User: The target is an SRPBCC family protein from Actinomycetota.

Target sequence: MFVHYYTHVPLNISEVEKRLDRVKNRLGDMADVAYREGEQLRSKVSPWVEGFAKEVEMEIGTAEIHRTGIAYPMKWTATGAEVLFPQLNADLLLAHVGQDMTRISVQGTYKPPLGVVGRIADRVILGRFAEATIRNWVDRLAEALMDESLFTNEAGE

Starting minibinder: SNGLSLEEQIAELDRIVQGYVAQLQRIGAENPDQQDPDVKRRDQAIIRKIVAVQARIRALHRALQ

Modelled complex:
């Protein structure tokens, strides 16, 4: 299942890259919060479709420079005893839109858990919640990148 | 807007964002040395619109949840 979401921040791409490096240790917590919110929605709206974990881990790789911007390989995995649990394999993409505007997007593929693969309706429902989870994470990241209090040192350092 | 679902409203706002993004890209292509204060003012006006529309999109996404 394919997932894609984007937003924009009023920062040049070099500043986004620098700020992203400074919040790297928070990216996993944002992923866990976004996943838990999506699971709460799934359990409320589609309780017959079983979720696959309480928590997720997110890994982000080394930046890759492309003609159109910067890509960070990223992987989301469910934590727990489900060793065959599917992964979201994606890229976090930074694209230059203008000198003071950067497009931030996540694009990738989600594999549903093996236990639910046999029903097309379950795959569609899980895909919608995966998309909502990614949307929430990207929006939280954008808000963090725009929060000046995270990037200013006291006394103007 | 008038009678649109939340999903239809989000799609409309996204088209507006895409239009503003296209304007920024066009200004950038026409002004490769972006040191002109008039160009910077035009860019910032468009940037403010994109930020405002995307804040509305985020609010609508939260309402869908």
């Amino acid at each position: 299942m394919f997932v894609h979401y984007y937003t924009h921040v009023p920062l040049n791409i070099s500043e986004v890259e620098k700020r992203l490096d400074r919040v790297k240790n928070r990216l996993g917590d944002m992923a866990d919060v976004a996943y838990r919110e999506g699971e709460q929605l799934r359990s409320k709206v589609s309780p017959w479709v079983e979720g696959f974990a309480k928590e997720v881990e997110m890994e982000i790789g080394t930046a890759e420079i492309h003609r159109t911007g910067i890509a960070y390989p990223m992987k989301w995995t469910a934590t727990g005893a489900e060793v065959l649990f599917p992964q979201l394999n994606a890229d976090l993409l930074l694209a230059h839109v203008g000198q003071d505007m950067t497009r931030i997007s996540v694009q990738g593929t989600y594999k549903p858990p093996l236990g639910v693969v046999g029903r097309i309706a379950d795959r569609v429902i899980l895909g919608r919640f995966a998309e909502a989870t990614i949307r929430n994470w990207v929006d939280r990241l954008a808000e963090a990148l725009m929060d000046e209090s995270l990037f200013t040192n006291e006394a103007g350092e | 807007s008038n009678g649109l679902s939340l999903e239809e409203q989000i799609a409309e706002l996204d088209r507006i964002v895409q239009g503003y993004v296209a304007q920024l890209q066009r200004i950038g292509a026409e002004n490769p040395d972006q040191q002109d204060p008039d160009v910077k003012r035009r860019d910032q006006a468009i940037i403010r619109k994109i930020v405002a529309v995307q804040a509305r999109i985020r609010a609508l996404h939260r309402a869908l949840q």

All structures and binding effects here are computed predictions, not experimental findings.

What is the expected effect of mutating the binder's Q to G at position 34 and D to E at position 38?

Reply: Binding is expected to diminish. The binder's loop residue Q34 rests against the target's Q99, which glycine hardly reaches, probably for lack of a side chain. Position 38, in helix 2, has no lasting contact either way, and the binder's Q65 loses a hydrogen bond to the target's N136. The start remains the baseline.

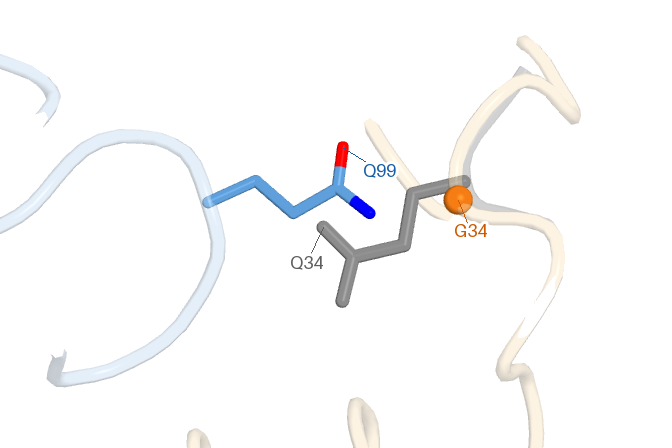
Q to G at position 34 beside the target's Q99, with the old side chain gray, the new one orange and target residues blue. Only one of the repeated predictions is pictured each time, with dashes for its possible hydrogen bonds; some don't hold up in repeat predictions, and the text doesn't count them.

User: True or false: Q to R at position 34 would favor binding.

Reply: True, as predicted. Arginine lies against the target's Q99 just as glutamine does, so the contacts leave the gain unexplained. R34 joins the baseline.

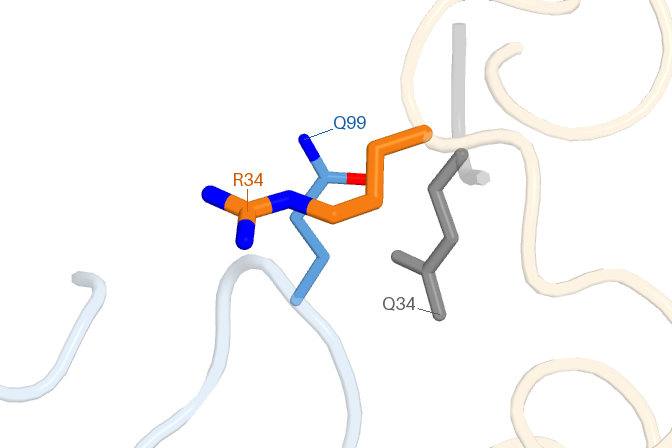
Q to R at position 34, with the target's Q99.

User: Does V to F at position 51 make a stronger binder?

Reply: No, it is predicted to be far weaker. V51 in helix 2 sits against the target's loop residue P10, and the variant has no reliable pose. The ring may be too bulky here.

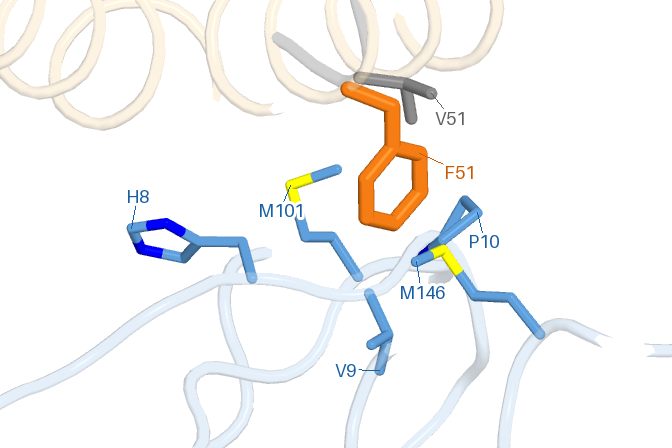
V to F at position 51, overlaid on the earlier pose, with the target's H8, P10 and M101.

User: After Q to A at position 25 and K to D at position 40, how does binding compare with the baseline?

Reply: It is computed to be much worse. Position 25, in helix 1, only grazes the target's V97 before and after. K40 in helix 2 brushes the target's Q99 and D100, whereas aspartate puts a negative charge near D100. Repulsion plausibly contributes, outweighing a new hydrogen bond from the binder's R34 to Q99, but neither mutation is isolated.

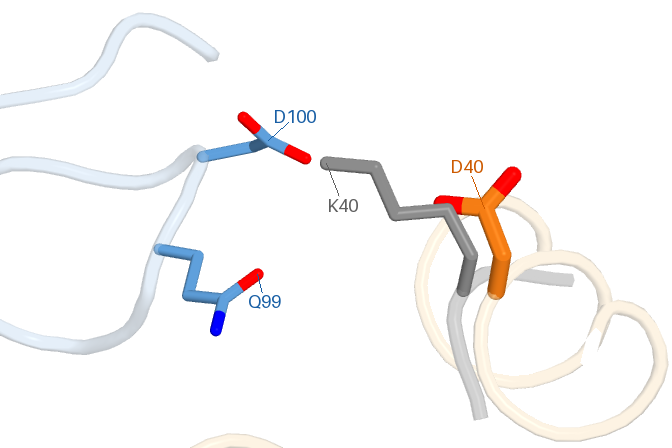
K to D at position 40, with the target's Q99 and D100.

User: Stronger or weaker with H to R at position 61?

Reply: Weaker, in the prediction. H61 in helix 2 lies against the target's Y5 and R135. Arginine keeps both contacts and adds a hydrogen bond to Y5, but its positive charge near R135 probably costs more. The binder's Q54 also stops packing against the target's T7.

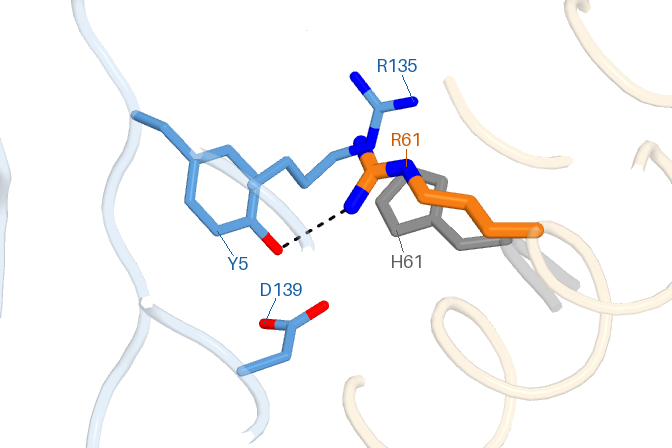
H to R at position 61, with the target's Y5, R135 and D139.

User: What should R to I at position 58 do?

Reply: It is expected to diminish binding greatly. R58 in helix 2 hydrogen-bonds to the target's T7 and forms a salt bridge with its D139. Isoleucine still touches D139 but makes neither bond, which likely explains the drop.

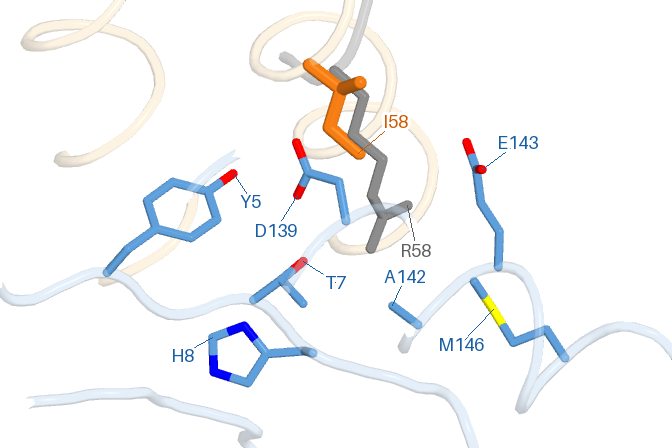
R to I at position 58, with the target's T7, D139 and E143.

User: True or false: I to A at position 50 with R to H at position 58 would favor binding.

Reply: False; the pair is predicted to disfavor it heavily, leaving no dependable pose. Alanine would shrink helix 2's greasy contact with the target's M101, and histidine is shorter than arginine and mostly uncharged. Either could be responsible.

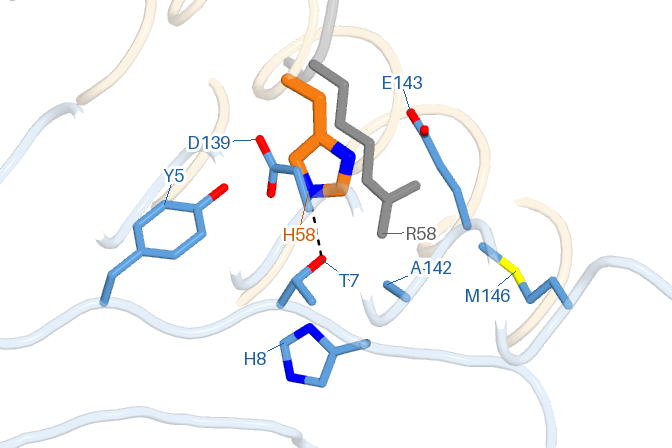
R to H at position 58, with the target's T7, D139 and E143.

User: Is the variant with Q to E at position 54 and H to Y at position 61 stronger?

Reply: Yes, it is modelled as stronger. Like glutamine, E54 in helix 2 packs against the target's strand, hydrogen-bonding to T7, H8 and the H8 backbone. Y61 keeps histidine's contacts with the target's Y5 and R135. Glutamate may accept hydrogen bonds better, or the larger ring may cover more surface, but the unchanged contacts cannot say which. Both enter the baseline.

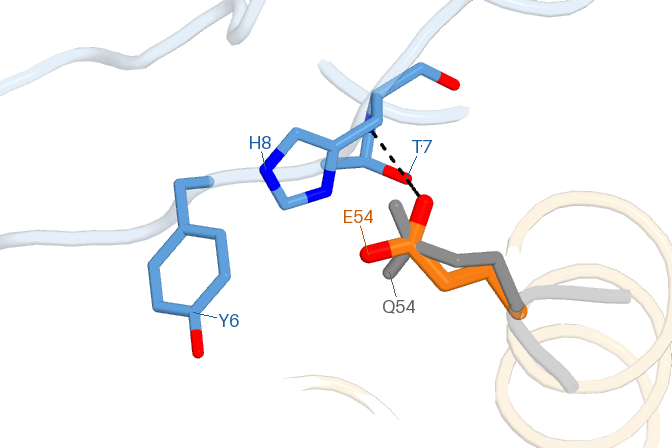
Q to E at position 54, with the target's Y6, T7 and H8.

User: How does binding compare after L to S at position 24 and E to L at position 54?

Reply: It is predicted to be far worse, with the pose uncertain. Serine gives up the hydrophobic side chain that helix 1 sets against the target's V97 and M101, while leucine cannot make E54's hydrogen bonds. Both losses may matter.

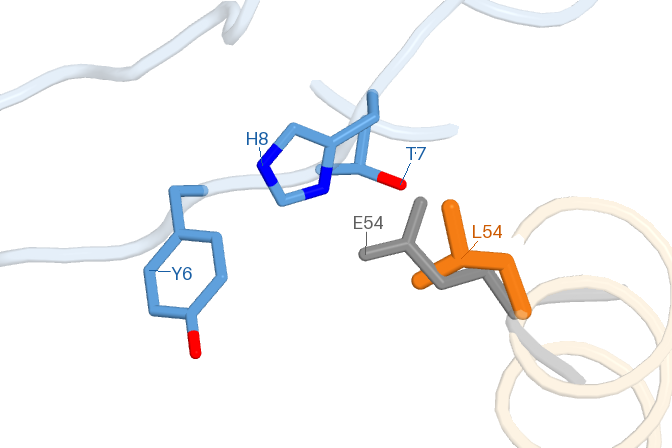
E to L at position 54, overlaid on the earlier pose, with the target's Y6, T7 and H8.

User: Stronger or weaker with E to I at position 54 alone?

Reply: Much weaker, as computed, and no convincing pose emerges. This isolates position 54 and suggests that a nonpolar side chain cannot replace the hydrogen bonds to the target's T7 and H8.

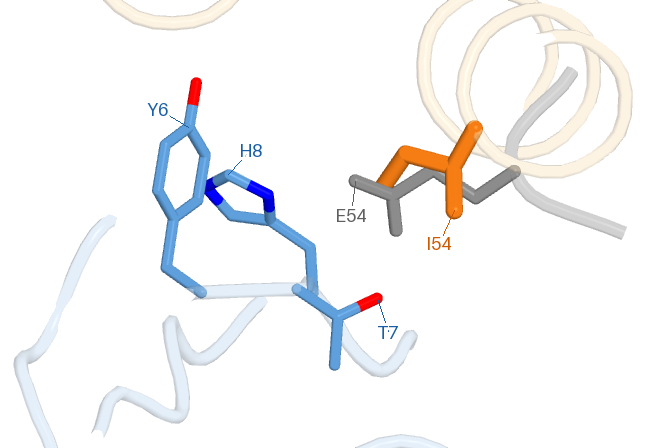
E to I at position 54, with the target's Y6, T7 and H8.

User: What is expected from R to M at position 34 with R to E at position 58?

Reply: Binding is expected to fall steeply, and the binder has no reliable placement. Methionine removes the charge beside the target's Q99, and glutamate would face the target's D139 with a like charge. Repulsion is a plausible cause, though this step cannot separate the mutations.

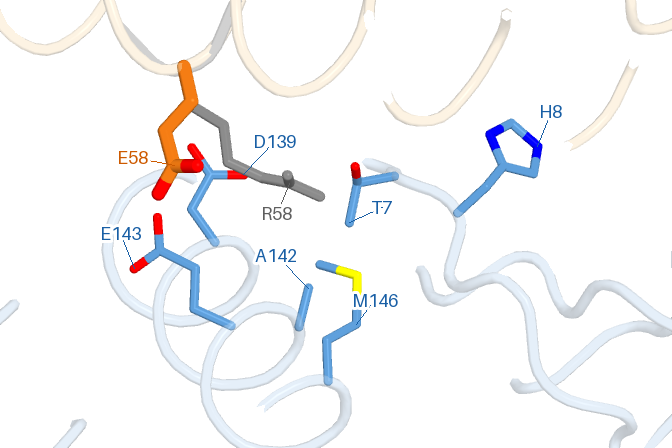
R to E at position 58, overlaid on the earlier pose, with the target's T7, D139 and E143.

User: True or false: R to Q at position 58 would favor binding.

Reply: False; predicted binding is far poorer, without a trustworthy pose. Glutamine can hydrogen-bond, so polarity alone seems insufficient. Arginine's reach and charge probably both count beside the target's D139.

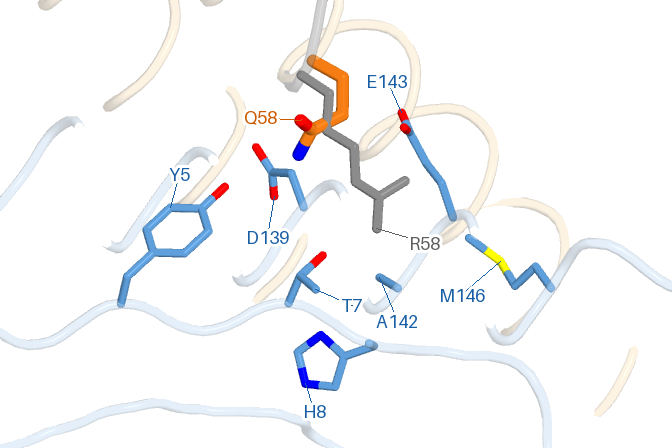
R to Q at position 58, overlaid on the earlier pose, with the target's T7, D139 and E143.

User: Do L to P at position 6 and Y to L at position 20 make a stronger binder?

Reply: No, it is predicted to bind about as well. Neither helix 1 position keeps a contact with the target, before or after. The baseline stays.

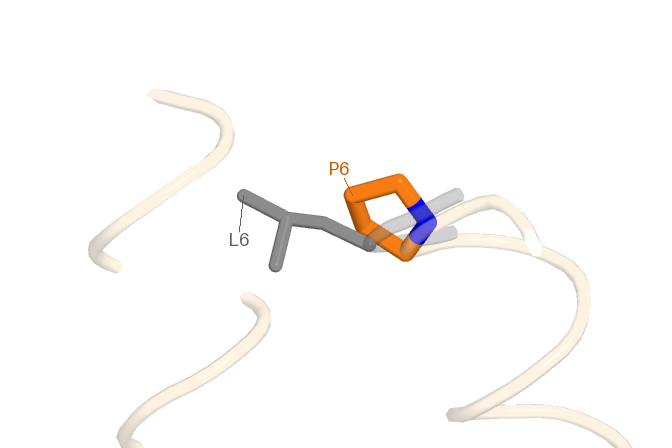
L to P at position 6, with no target residue near enough to draw.

User: How does binding compare after R to Q at position 34 and Y to K at position 61?

Reply: It is modelled as much worse, with no settled pose. The first mutation undoes the earlier gain beside the target's Q99. The second replaces the ring against the target's Y5 and R135 with a positive charge, which R135 may repel, as suspected for arginine.

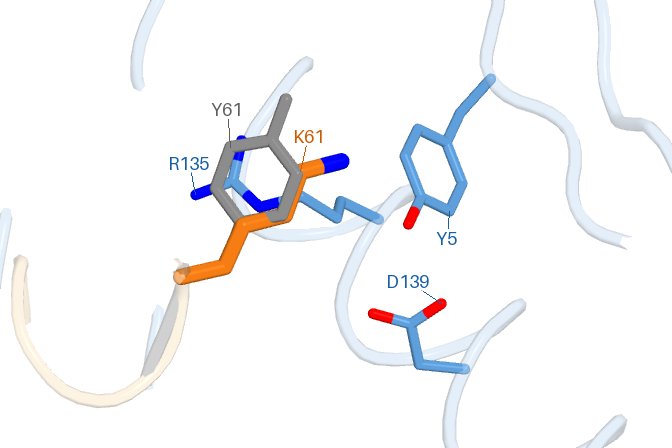
Y to K at position 61, overlaid on the earlier pose, with the target's Y5, R135 and D139.

User: Stronger or weaker with D to Y at position 14 and G to E at position 28?

Reply: Stronger, by prediction. Both lie in helix 1. Y14 trades a hydrogen bond to the target's Y6 for packing against it, and E28 hydrogen-bonds to the target's H96, where glycine has no steady contact. Elsewhere, the binder's V21 takes over from L24 against V97, its V51 leaves P10, and its R58 loses the salt bridge to D139. The new contacts presumably outweigh these losses, though neither mutation can be credited alone. Both join the baseline.

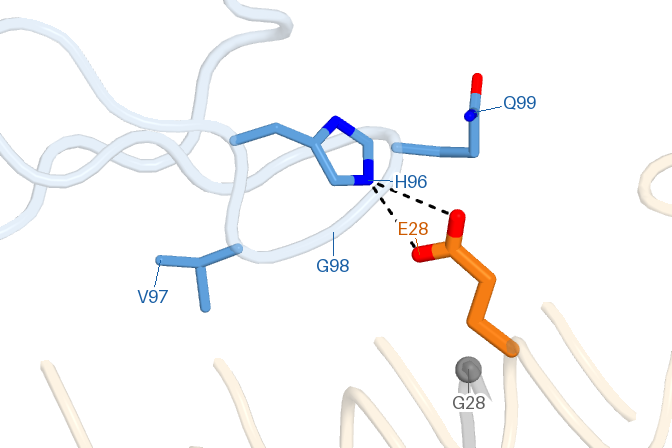
G to E at position 28, with the target's H96, V97, G98 and Q99.

User: What is the expected effect of E to K at position 54?

Reply: Binding is expected to diminish sharply, and the pose becomes unreliable. Lysine's side chain donates hydrogen bonds but cannot accept them, as glutamate and glutamine can, so it probably mismatches the target's T7 and H8.

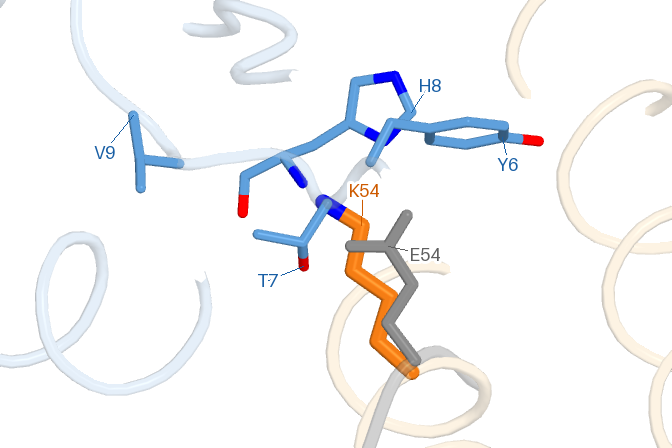
E to K at position 54, overlaid on the earlier pose, with the target's T7 and H8.

User: True or false: Q to K at position 44 would favor binding.

Reply: False; predicted binding is about the same. Q44 in helix 2 hydrogen-bonds to the target's D100, while lysine finds no lasting partner despite its opposite charge. The binder's Q25 gains a hydrogen bond to the V97 backbone, and its E28 swaps the H96 bond for contact with G98 and Q99. These changes may cancel. Q44 stays.

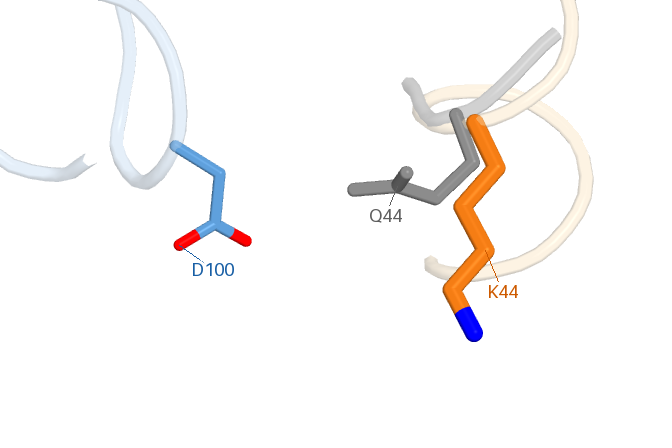
Q to K at position 44, with the target's D100.

User: Is the variant with Y to W at position 14 and E to N at position 54 stronger?

Reply: No, it is predicted to be far weaker and has no clear pose. Tryptophan may crowd the target's Y6, or asparagine may be too short to bond with its T7 and H8. The baseline stands.

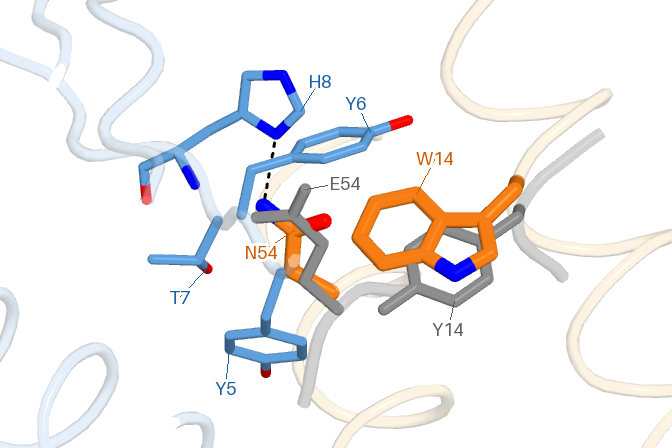
E to N at position 54 and Y to W at position 14, with the target's Y5, Y6, T7 and H8.

User: Which design is best overall, and what does this target want?

Reply: The best carries Y14, E28, R34, E54 and Y61. It is predicted to bind far better than the start, with a confidently modelled interface.

Final sequence: SNGLSLEEQIAELYRIVQGYVAQLQRIEAENPDRQDPDVKRRDQAIIRKIVAVEARIRALYRALQ

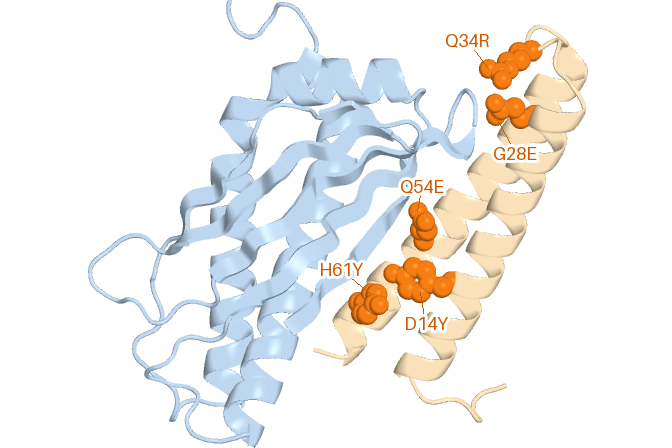
The final complex, with the target pale blue, the binder pale orange and side chains that differ from the start as orange spheres.

The predictions favor glutamate, or glutamine, at binder position 54, hydrogen-bonding to the target's T7 and H8. They favor arginine at 58 beside D139: every replacement fares badly, although the final model keeps only packing there, so the salt bridge may not be the whole reason. Position 61 suits a ring against the target's Y5 and R135, and 34 suits arginine against Q99.

The binder's hydrophobic V21, L24, I47 and I50 cover the target's V97, M101 and H8, though none is tested alone. Y14 against Y6 and E28 bonded to H96 are favored as a pair, while Q44's bond to D100 seems dispensable.

The predictions argue against nonpolar or positive side chains at 54, a bulky ring at 51, positive charge facing the target's R135 and, less certainly, negative charge facing its D100 or D139.